The target is an addiction module component from Povalibacter.

Target sequence: MSQQQDRTDDAIADPSRQFKTPMDVLRDPKLDVDAKRAILESWKKDAELLSTATNENMTGGESPIPTLQDVNIALEKLEKLSGRVN

Starting nanobody, numbered sequentially along the chain: DVQLQESGGGLVQAGGSLRLSCAASGSISSFKIMGWWRQAPGKEREFVARIILTVSTSLADSVKGRFTISIDSAENTLALQMNRLKPEDTAVYYCFARGSSKYWGQGTQVTVSS

Modelled complex:
């Protein structure tokens, strides 16, 4: 029980290192809904911060919009699967 | 290096409330996660609540609807409001913080009498 919460905290701390895609979070059978939401919400914040940094640099780097979009899609599907209203 | 110090524990009758506080020596903005774990006599330490800074909160099923976790950025503290306390909530409560490293407080005793 506590070992699962430690794994959840590690994934919250660094989601993209622990999962290849946001949808992989939904597919993980060891995570409950609250853990999946926590991980995806953390990933969303990471993607938003990266997007802000990219926009402030005029280097012509690609926007992380696709990654943020992927996280938002996964969050929407999670809430639909859990029976919560989006 | 960060030090965490809990306060607010004590003895309370069942049905009562307590508010725990955790003061951090460094800026809490450097952490991604803060939370509370507890350990009852003869049991393993168990998760109670977590807050992902600027993002969301989570609570163990056994305390949902009774406990609330929050951060006071101005005071640089983490709080746990515990309502409708039960004897089963009796434990040492530990403050926890995670960034690149994990930090634990020394614990504060909460005792709920029947």
């Amino acid at each position: 029980m506590s070992q699962q919460q430690d794994r959840t905290d590690d994934a919250i701390a660094d989601p993209s290192r622990q999962f290849k895609t946001p949808m992989d979070v939904l597919r993980d059978p060891k995570l409950d809904v609250d853990a999946k939401r926590a991980i995806l919400e953390s990933w969303k914040k990471d993607a938003e911060l990266l997007s802000t940094a990219t926009n402030e640099n005029m280097t012509g780097g690609e926007s992380p919009i696709p990654t943020l979009q992927d996280v938002n899609i996964a969050l929407e599907k999670l809430e639909k699967l859990s029976g919560r209203v989006n | 290096d960060v030090q965490l110090q809990e306060s607010g524990g004590g003895l309370v009758q069942a049905g009562g409330s307590l508010r725990l506080s955790c003061a951090a020596s460094g800026s809490i903005s450097s952490f991604k996660i803060m939370g509370w774990w507890r350990q009852a006599p003869g049991k393993e330490r168990e998760f109670v609540a977590r807050i992902i800074l600027t993002v969301s909160t989570s609570l163990a099923d056994s305390v949902k609807g009774r406990f609330t976790i929050s951060i006071d950025s101005a005071e640089n503290t983490l709080a746990l409001q515990m309502n409708r306390l039960k004897p089963e909530d009796t434990a040492v409560y530990y403050c926890f913080a995670r960034g690149s490293s994990k930090y634990w407080g020394q614990g504060t005793q909460v005792t709920v009498s029947s």

All structures and outcomes here come from computation, and none has been measured in an experiment.

## Candidate 1: K32V

The binder's Lys32, in CDR1, forms a salt bridge with target Asp46 and hydrogen-bonds to Ser42 and the backbone of Ile12 and Ala13. Is binding preserved in the K32V variant?

Prediction: No, it's reduced. The variant cannot be placed reliably on the target, probably because valine lacks the reach and charge for those bonds. The starting design remains the incumbent, the best so far.

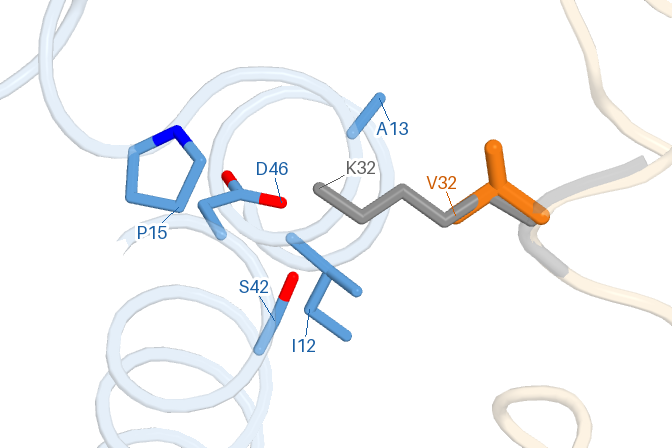
K32V overlaid on the incumbent's pose, with the old side chain gray, the new one orange and target Ile12, Ala13, Ser42 and Asp46 blue. The close-ups each come from a single predicted structure, whose polar contacts are dashed; the text goes by what most predictions agree on, which may be fewer bonds.

## Candidate 2: R50L

In CDR2, the binder's Arg50 makes a salt bridge with target Asp9 and rests against Ile12. Which direction does binding move with R50L?

Prediction: Downward. No dependable binding arrangement emerges. Leucine could suit the target's Ile12, but likely leaves Asp9 without a polar partner.

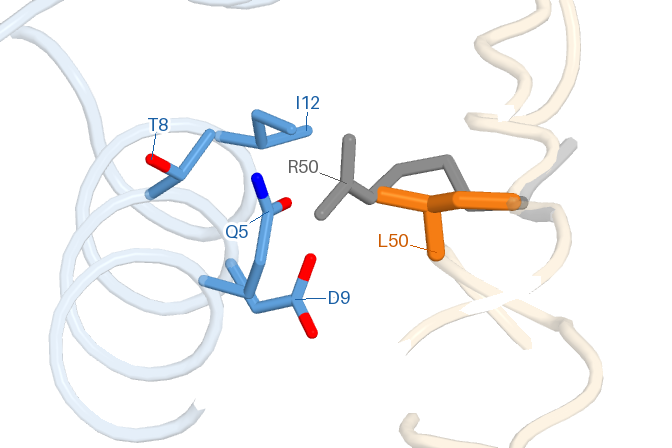
R50L overlaid on the incumbent's pose, near target Gln5, Thr8, Asp9 and Ile12.

## Candidate 3: K32Y

K32Y puts an aromatic ring in place of the lysine that bonds to target Ser42 and Asp46. Would this variant be a stronger or a weaker binder?

Prediction: Weaker, it seems. Its placement is uncertain. Tyrosine can hydrogen-bond but, like valine, has no positive charge, which may be what this site needs.

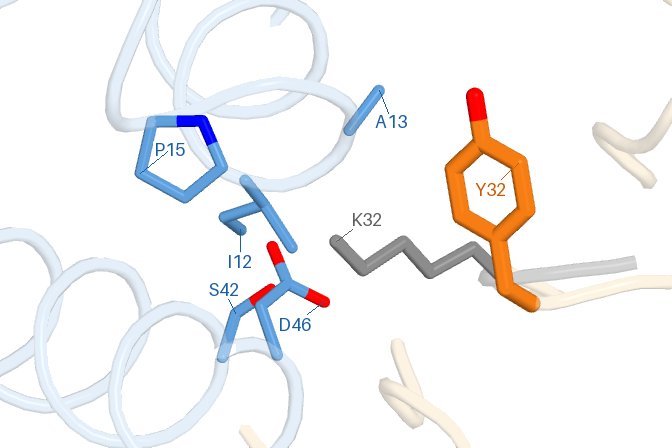
K32Y overlaid on the incumbent's pose, near target Ile12, Ala13, Ser42 and Asp46.

## Candidate 4: R50Y

R50Y swaps the arginine paired with target Asp9 for tyrosine. How would you characterise the outcome?

Prediction: Impaired binding. No convincing complex forms in the model. The rigid ring may be unable to aim its hydroxyl at that aspartate.

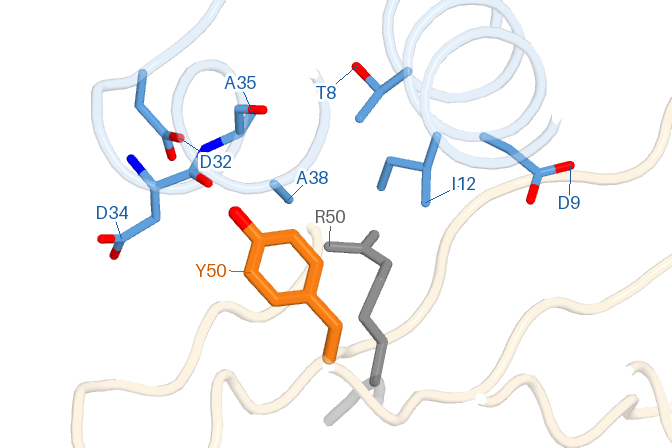
R50Y, with target residues including Asp9, Ile12, Asp34 and Ala38.

## Candidate 5: R50Q

R50Q replaces the same arginine, beside target Asp9 and Ile12, with a neutral amide. Is binding preserved?

Prediction: Preserved and improved. Gln50 hydrogen-bonds to target Asp9 and gives up Ile12. Elsewhere, binder Val55 leaves target Lys45, and binder Asp61 no longer sits near the like charge of target Asp34. A flexible polar partner for Asp9 appears sufficient, and the eased repulsion may help. R50Q is carried forward.

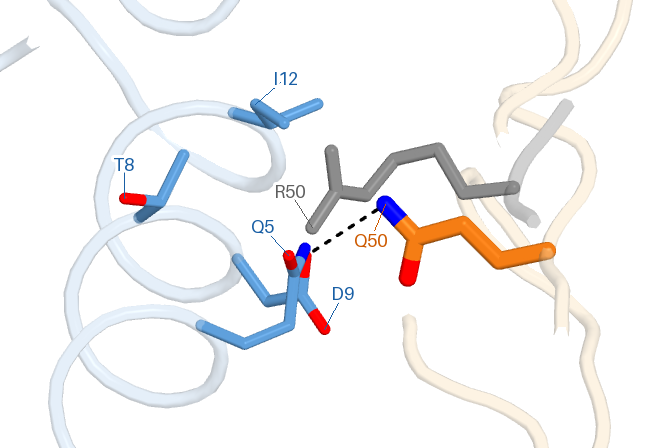
R50Q, with target Gln5, Thr8, Asp9 and Ile12.

## Candidate 6: F96K

The binder's Phe96, in CDR3, only grazes target Asp9. Which direction does binding move with F96K?

Prediction: Nowhere; it stays about flat. Lys96 forms salt bridges with target Asp6 and Asp9, and binder Gln50 gains a hydrogen bond to target Gln5. The cost of pulling water away from the charges may cancel the gain. The edit is not kept.

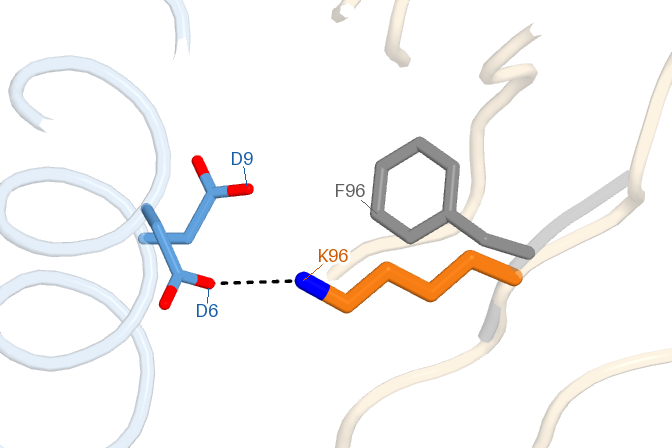
F96K, with target Asp6 and Asp9.

## Candidate 7: S56M

The binder's Ser56, in CDR2, has no consistent contact with the target. Would the S56M variant bind more strongly or more weakly?

Prediction: Far more strongly, it seems. Met56 lies against target Ala38 and Glu41, and binder Leu53 also meets Glu41, although binder Lys102 loses a salt bridge to target Asp6. Methionine's long nonpolar chain probably covers helix surface that serine cannot reach. S56M joins R50Q in the incumbent.

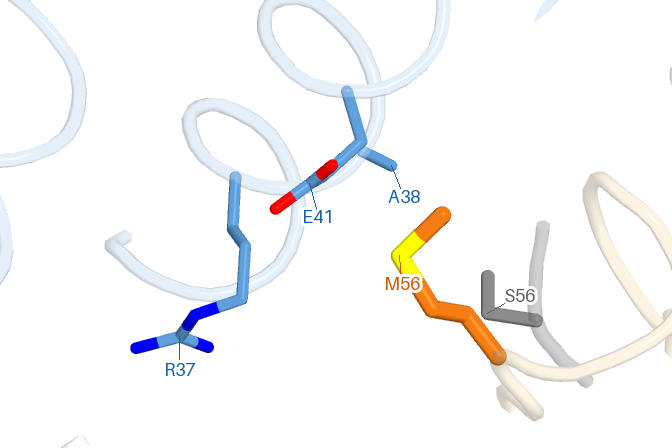
S56M, with target Arg37, Ala38 and Glu41.

## Candidate 8: K102H

In CDR3, the binder's Lys102 just brushes target Asp10. What is the binding outcome of K102H?

Prediction: Severely impaired binding. The variant finds no reliable position. So faint a contact does not explain the drop, though losing positive charge near an acidic helix may contribute.

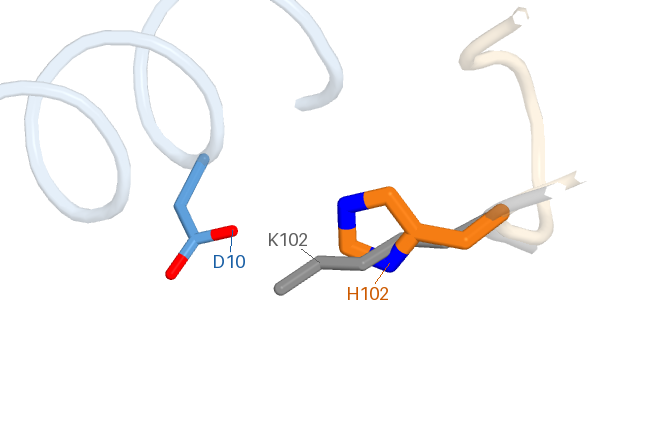
K102H, with target Asp10.

## Candidate 9: I33A/L53F

Binder Ile33 sits against target Asp9 and Ile12, and binder Leu53 against target Glu41. Is binding preserved in the I33A/L53F variant?

Prediction: No, it's greatly reduced. The modelled complex is unreliable. Alanine may leave a hollow, or phenylalanine may crowd the helix, but the effects cannot be separated.

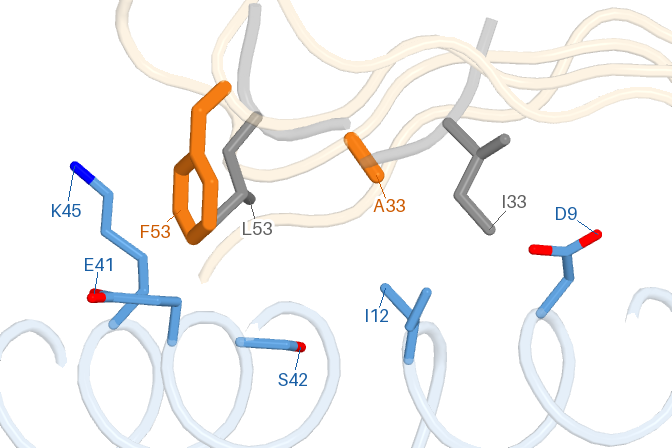
I33A/L53F, with target Asp9, Ile12, Glu41, Ser42 and Lys45.

## Candidate 10: I52V/R98E

Binder Ile52 nestles against target Ile12 and Ala38. Binder Arg98 lies along target Asp10 and Ala13, forming a salt bridge with the aspartate. Which direction does binding move with I52V/R98E?

Prediction: Sharply downward. No trustworthy arrangement appears. Glutamate would plausibly repel target Asp10, and valine may loosen the nonpolar fit; either or both could be responsible.

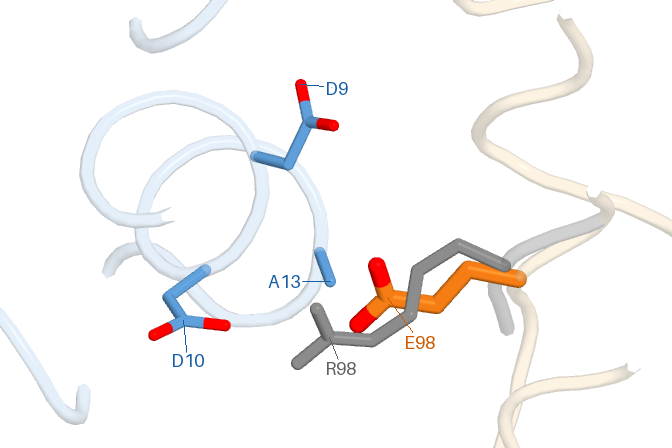
R98E overlaid on the incumbent's pose, near target Asp9, Asp10 and Ala13.

## Candidate 11: R98H/G99Y

R98H/G99Y changes the arginine paired with target Asp10 and the neighbouring glycine, which skims target Ala13. Would this be a stronger or a weaker binder?

Prediction: Much weaker, it seems. His98 keeps target Ala13 but loses Asp10, while Tyr99 hardly engages Ala13. Binder Lys102 now pairs with Asp10 and binder Leu53 reaches target Lys45, without making up the difference. The missing arginine is a likely cause, though tyrosine could also strain the loop.

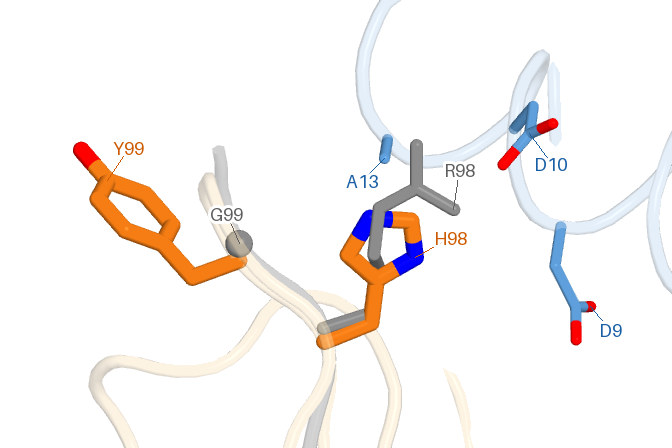
R98H/G99Y, with target Asp9, Asp10 and Ala13.

## Candidate 12: L53I

The binder's Leu53 leans on target Glu41. How would you characterise the outcome of L53I?

Prediction: Impaired binding. Ile53 makes no lasting contact, perhaps because branching nearer the backbone fits less well. The loss comes despite gains elsewhere: binder Lys32 bonds to the target's Ile12 backbone, binder Val55 meets target Glu41, and binder Lys64 pairs with target Asp34.

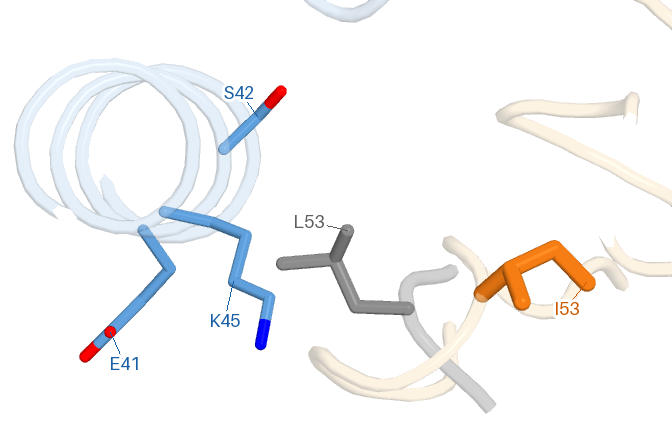
L53I, with target Glu41, Ser42 and Lys45.

## Candidate 13: Q50R/T54G

Binder Gln50 hydrogen-bonds to target Gln5 and Asp9, while binder Thr54 has no regular target partner. Is binding preserved with Q50R/T54G?

Prediction: No, it's reduced. Arg50 regains its salt bridge with target Asp9 but lacks the Gln5 bond, and binder Trp37 comes away from target Ser2 and Gln5. This fits the earlier preference for glutamine, although T54G may contribute.

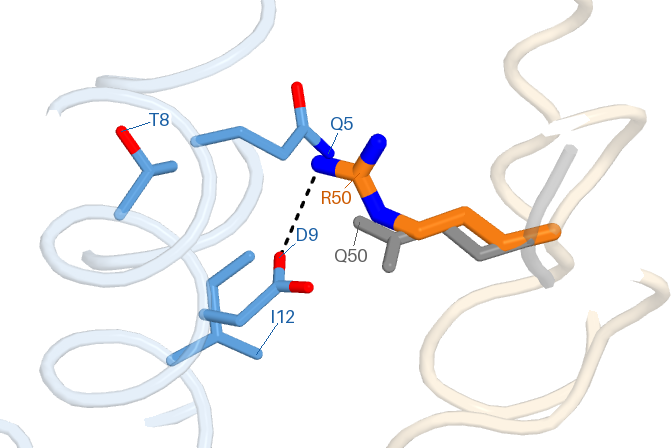
Q50R, with target Gln5, Thr8, Asp9 and Ile12.

## Candidate 14: M34V/S58N

Neither Met34 in the binder's CDR1 nor Ser58 in its CDR2 consistently touches the target. Which direction does binding move with M34V/S58N?

Prediction: Upward. Asn58 hydrogen-bonds to target Gln5, while Val34 stays out of contact. The new bond is a plausible reason, but valine could act indirectly through the binder's fold. Both edits enter the incumbent.

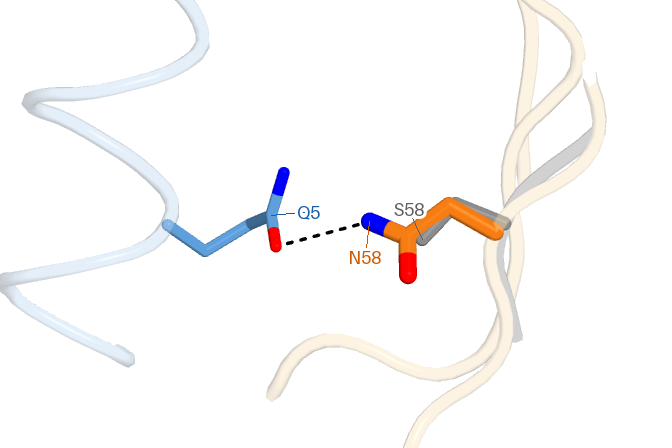
S58N, with target Gln5.

## Candidate 15: V55I

In the incumbent, Val55 has no stable hold on the target. Would the V55I variant be stronger or weaker?

Prediction: Neither; it seems equivalent. Ile55 also finds no partner, so its extra carbon probably adds little. Valine stays.

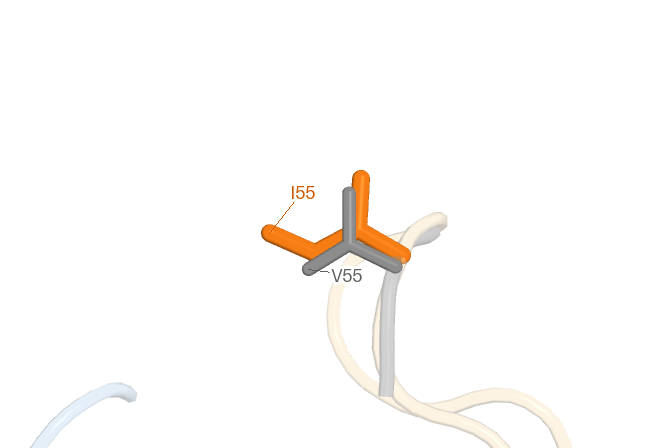
V55I, with no target residue close enough to draw.

## Candidate 16: S29E

The binder's Ser29, in CDR1, makes no persistent target contact. What is the binding outcome of S29E?

Prediction: Essentially unchanged binding. Glu29 makes none either, and its charge is presumably too distant to matter. The incumbent stands.

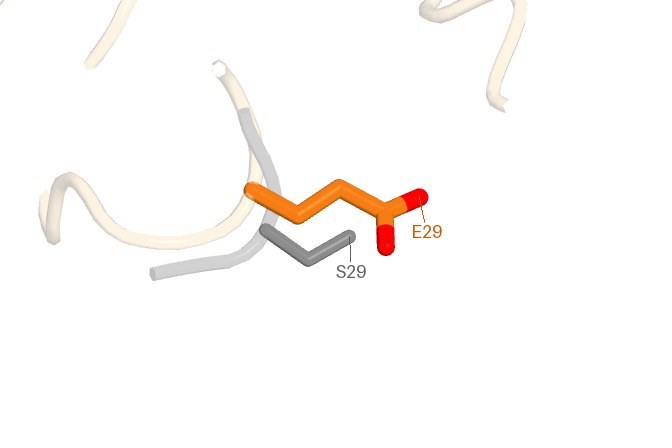
S29E, with no target residue near enough to show.

## Candidate 17: I52G

I52G removes the binder side chain that rests on target Ile12 and Ala38. Is binding preserved?

Prediction: No, it's greatly reduced. The variant cannot be positioned with confidence. Glycine likely empties a nonpolar contact spanning the target's helices, and may also loosen CDR2.

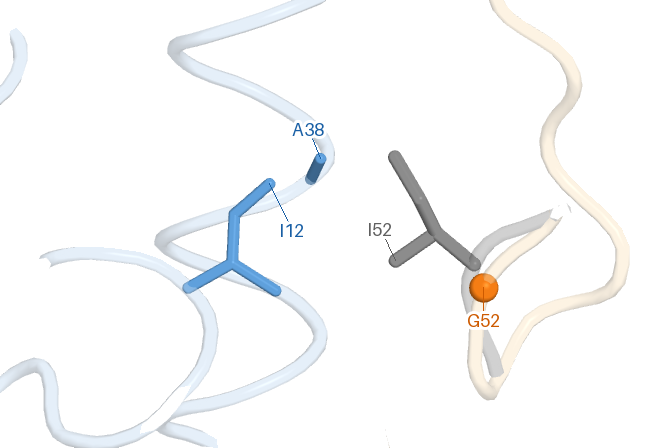
I52G overlaid on the incumbent's pose, near target Ile12 and Ala38.

## Candidate 18: T54G/G99N

Binder Thr54 has no lasting target contact, and binder Gly99 only grazes target Ala13. Which direction does binding move with T54G/G99N?

Prediction: Nowhere; it stays roughly level. Contacts at both positions are unchanged, and neither edit is kept. This tolerance hints, without proving, that the edits at binder positions 98 and 50 drove the losses in candidates 11 and 13.

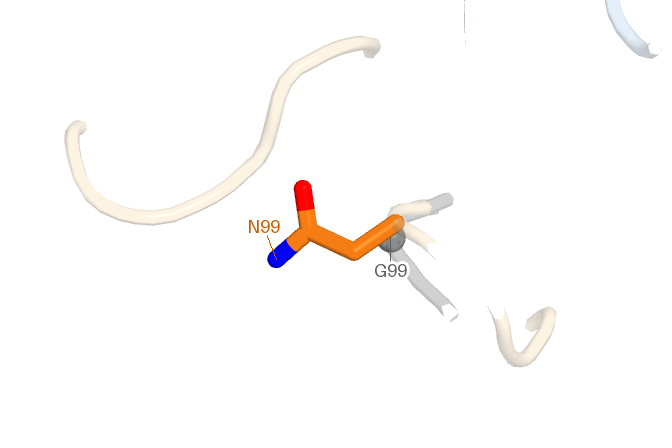
G99N, with no target residue close enough to draw.

## What the predictions favor

The best design overall is candidate 14, carrying M34V/R50Q/S56M/S58N. It is predicted to bind far better than the starting nanobody, with a confidently modelled interface.

Final sequence: DVQLQESGGGLVQAGGSLRLSCAASGSISSFKIVGWWRQAPGKEREFVAQIILTVMTNLADSVKGRFTISIDSAENTLALQMNRLKPEDTAVYYCFARGSSKYWGQGTQVTVSS

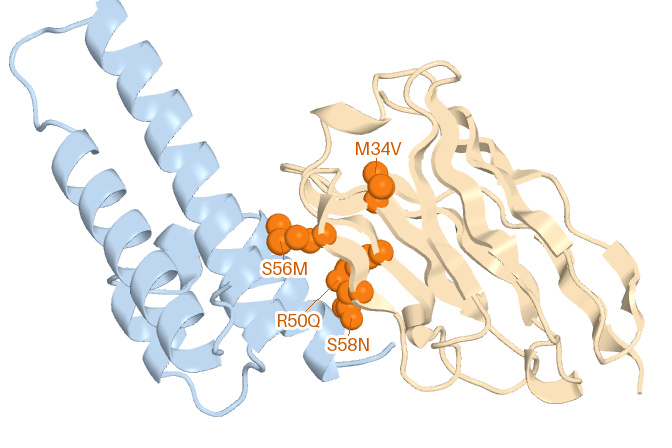
The final complex, with the target pale blue, the binder pale orange and the M34V/R50Q/S56M/S58N side chains as orange spheres.

The predictions favor nonpolar side chains that cover the target's helices. Binder Ile33 and Ile52 meet around target Ile12, with Ile52 extending to Ala38. Binder Leu53 lies on target Glu41 and Ser42, and a long, flexible methionine at binder position 56 covers target Ala38 and Glu41, bringing the largest predicted gain.

Around that patch, they favor positive charge at particular sites: binder Lys32 for target Asp46, binder Arg98 for target Asp10, and binder Lys102, although its contacts do not explain its importance. Near the target's N-terminus, neutral amides appear to suit, with binder Gln50 bonding to target Gln5 and Asp9 and binder Asn58 to Gln5. The binder's framework aromatics, Trp37 and Phe47, also meet target Ser2 and Gln5.

The predictions argue against removing those positive charges, stripping the side chain from binder position 52, changing the branching at 53, or placing leucine or tyrosine at 50. Extra salt bridges from position 96 bring no clear predicted benefit, nor do edits at 29 and 55 that still fall short of the target.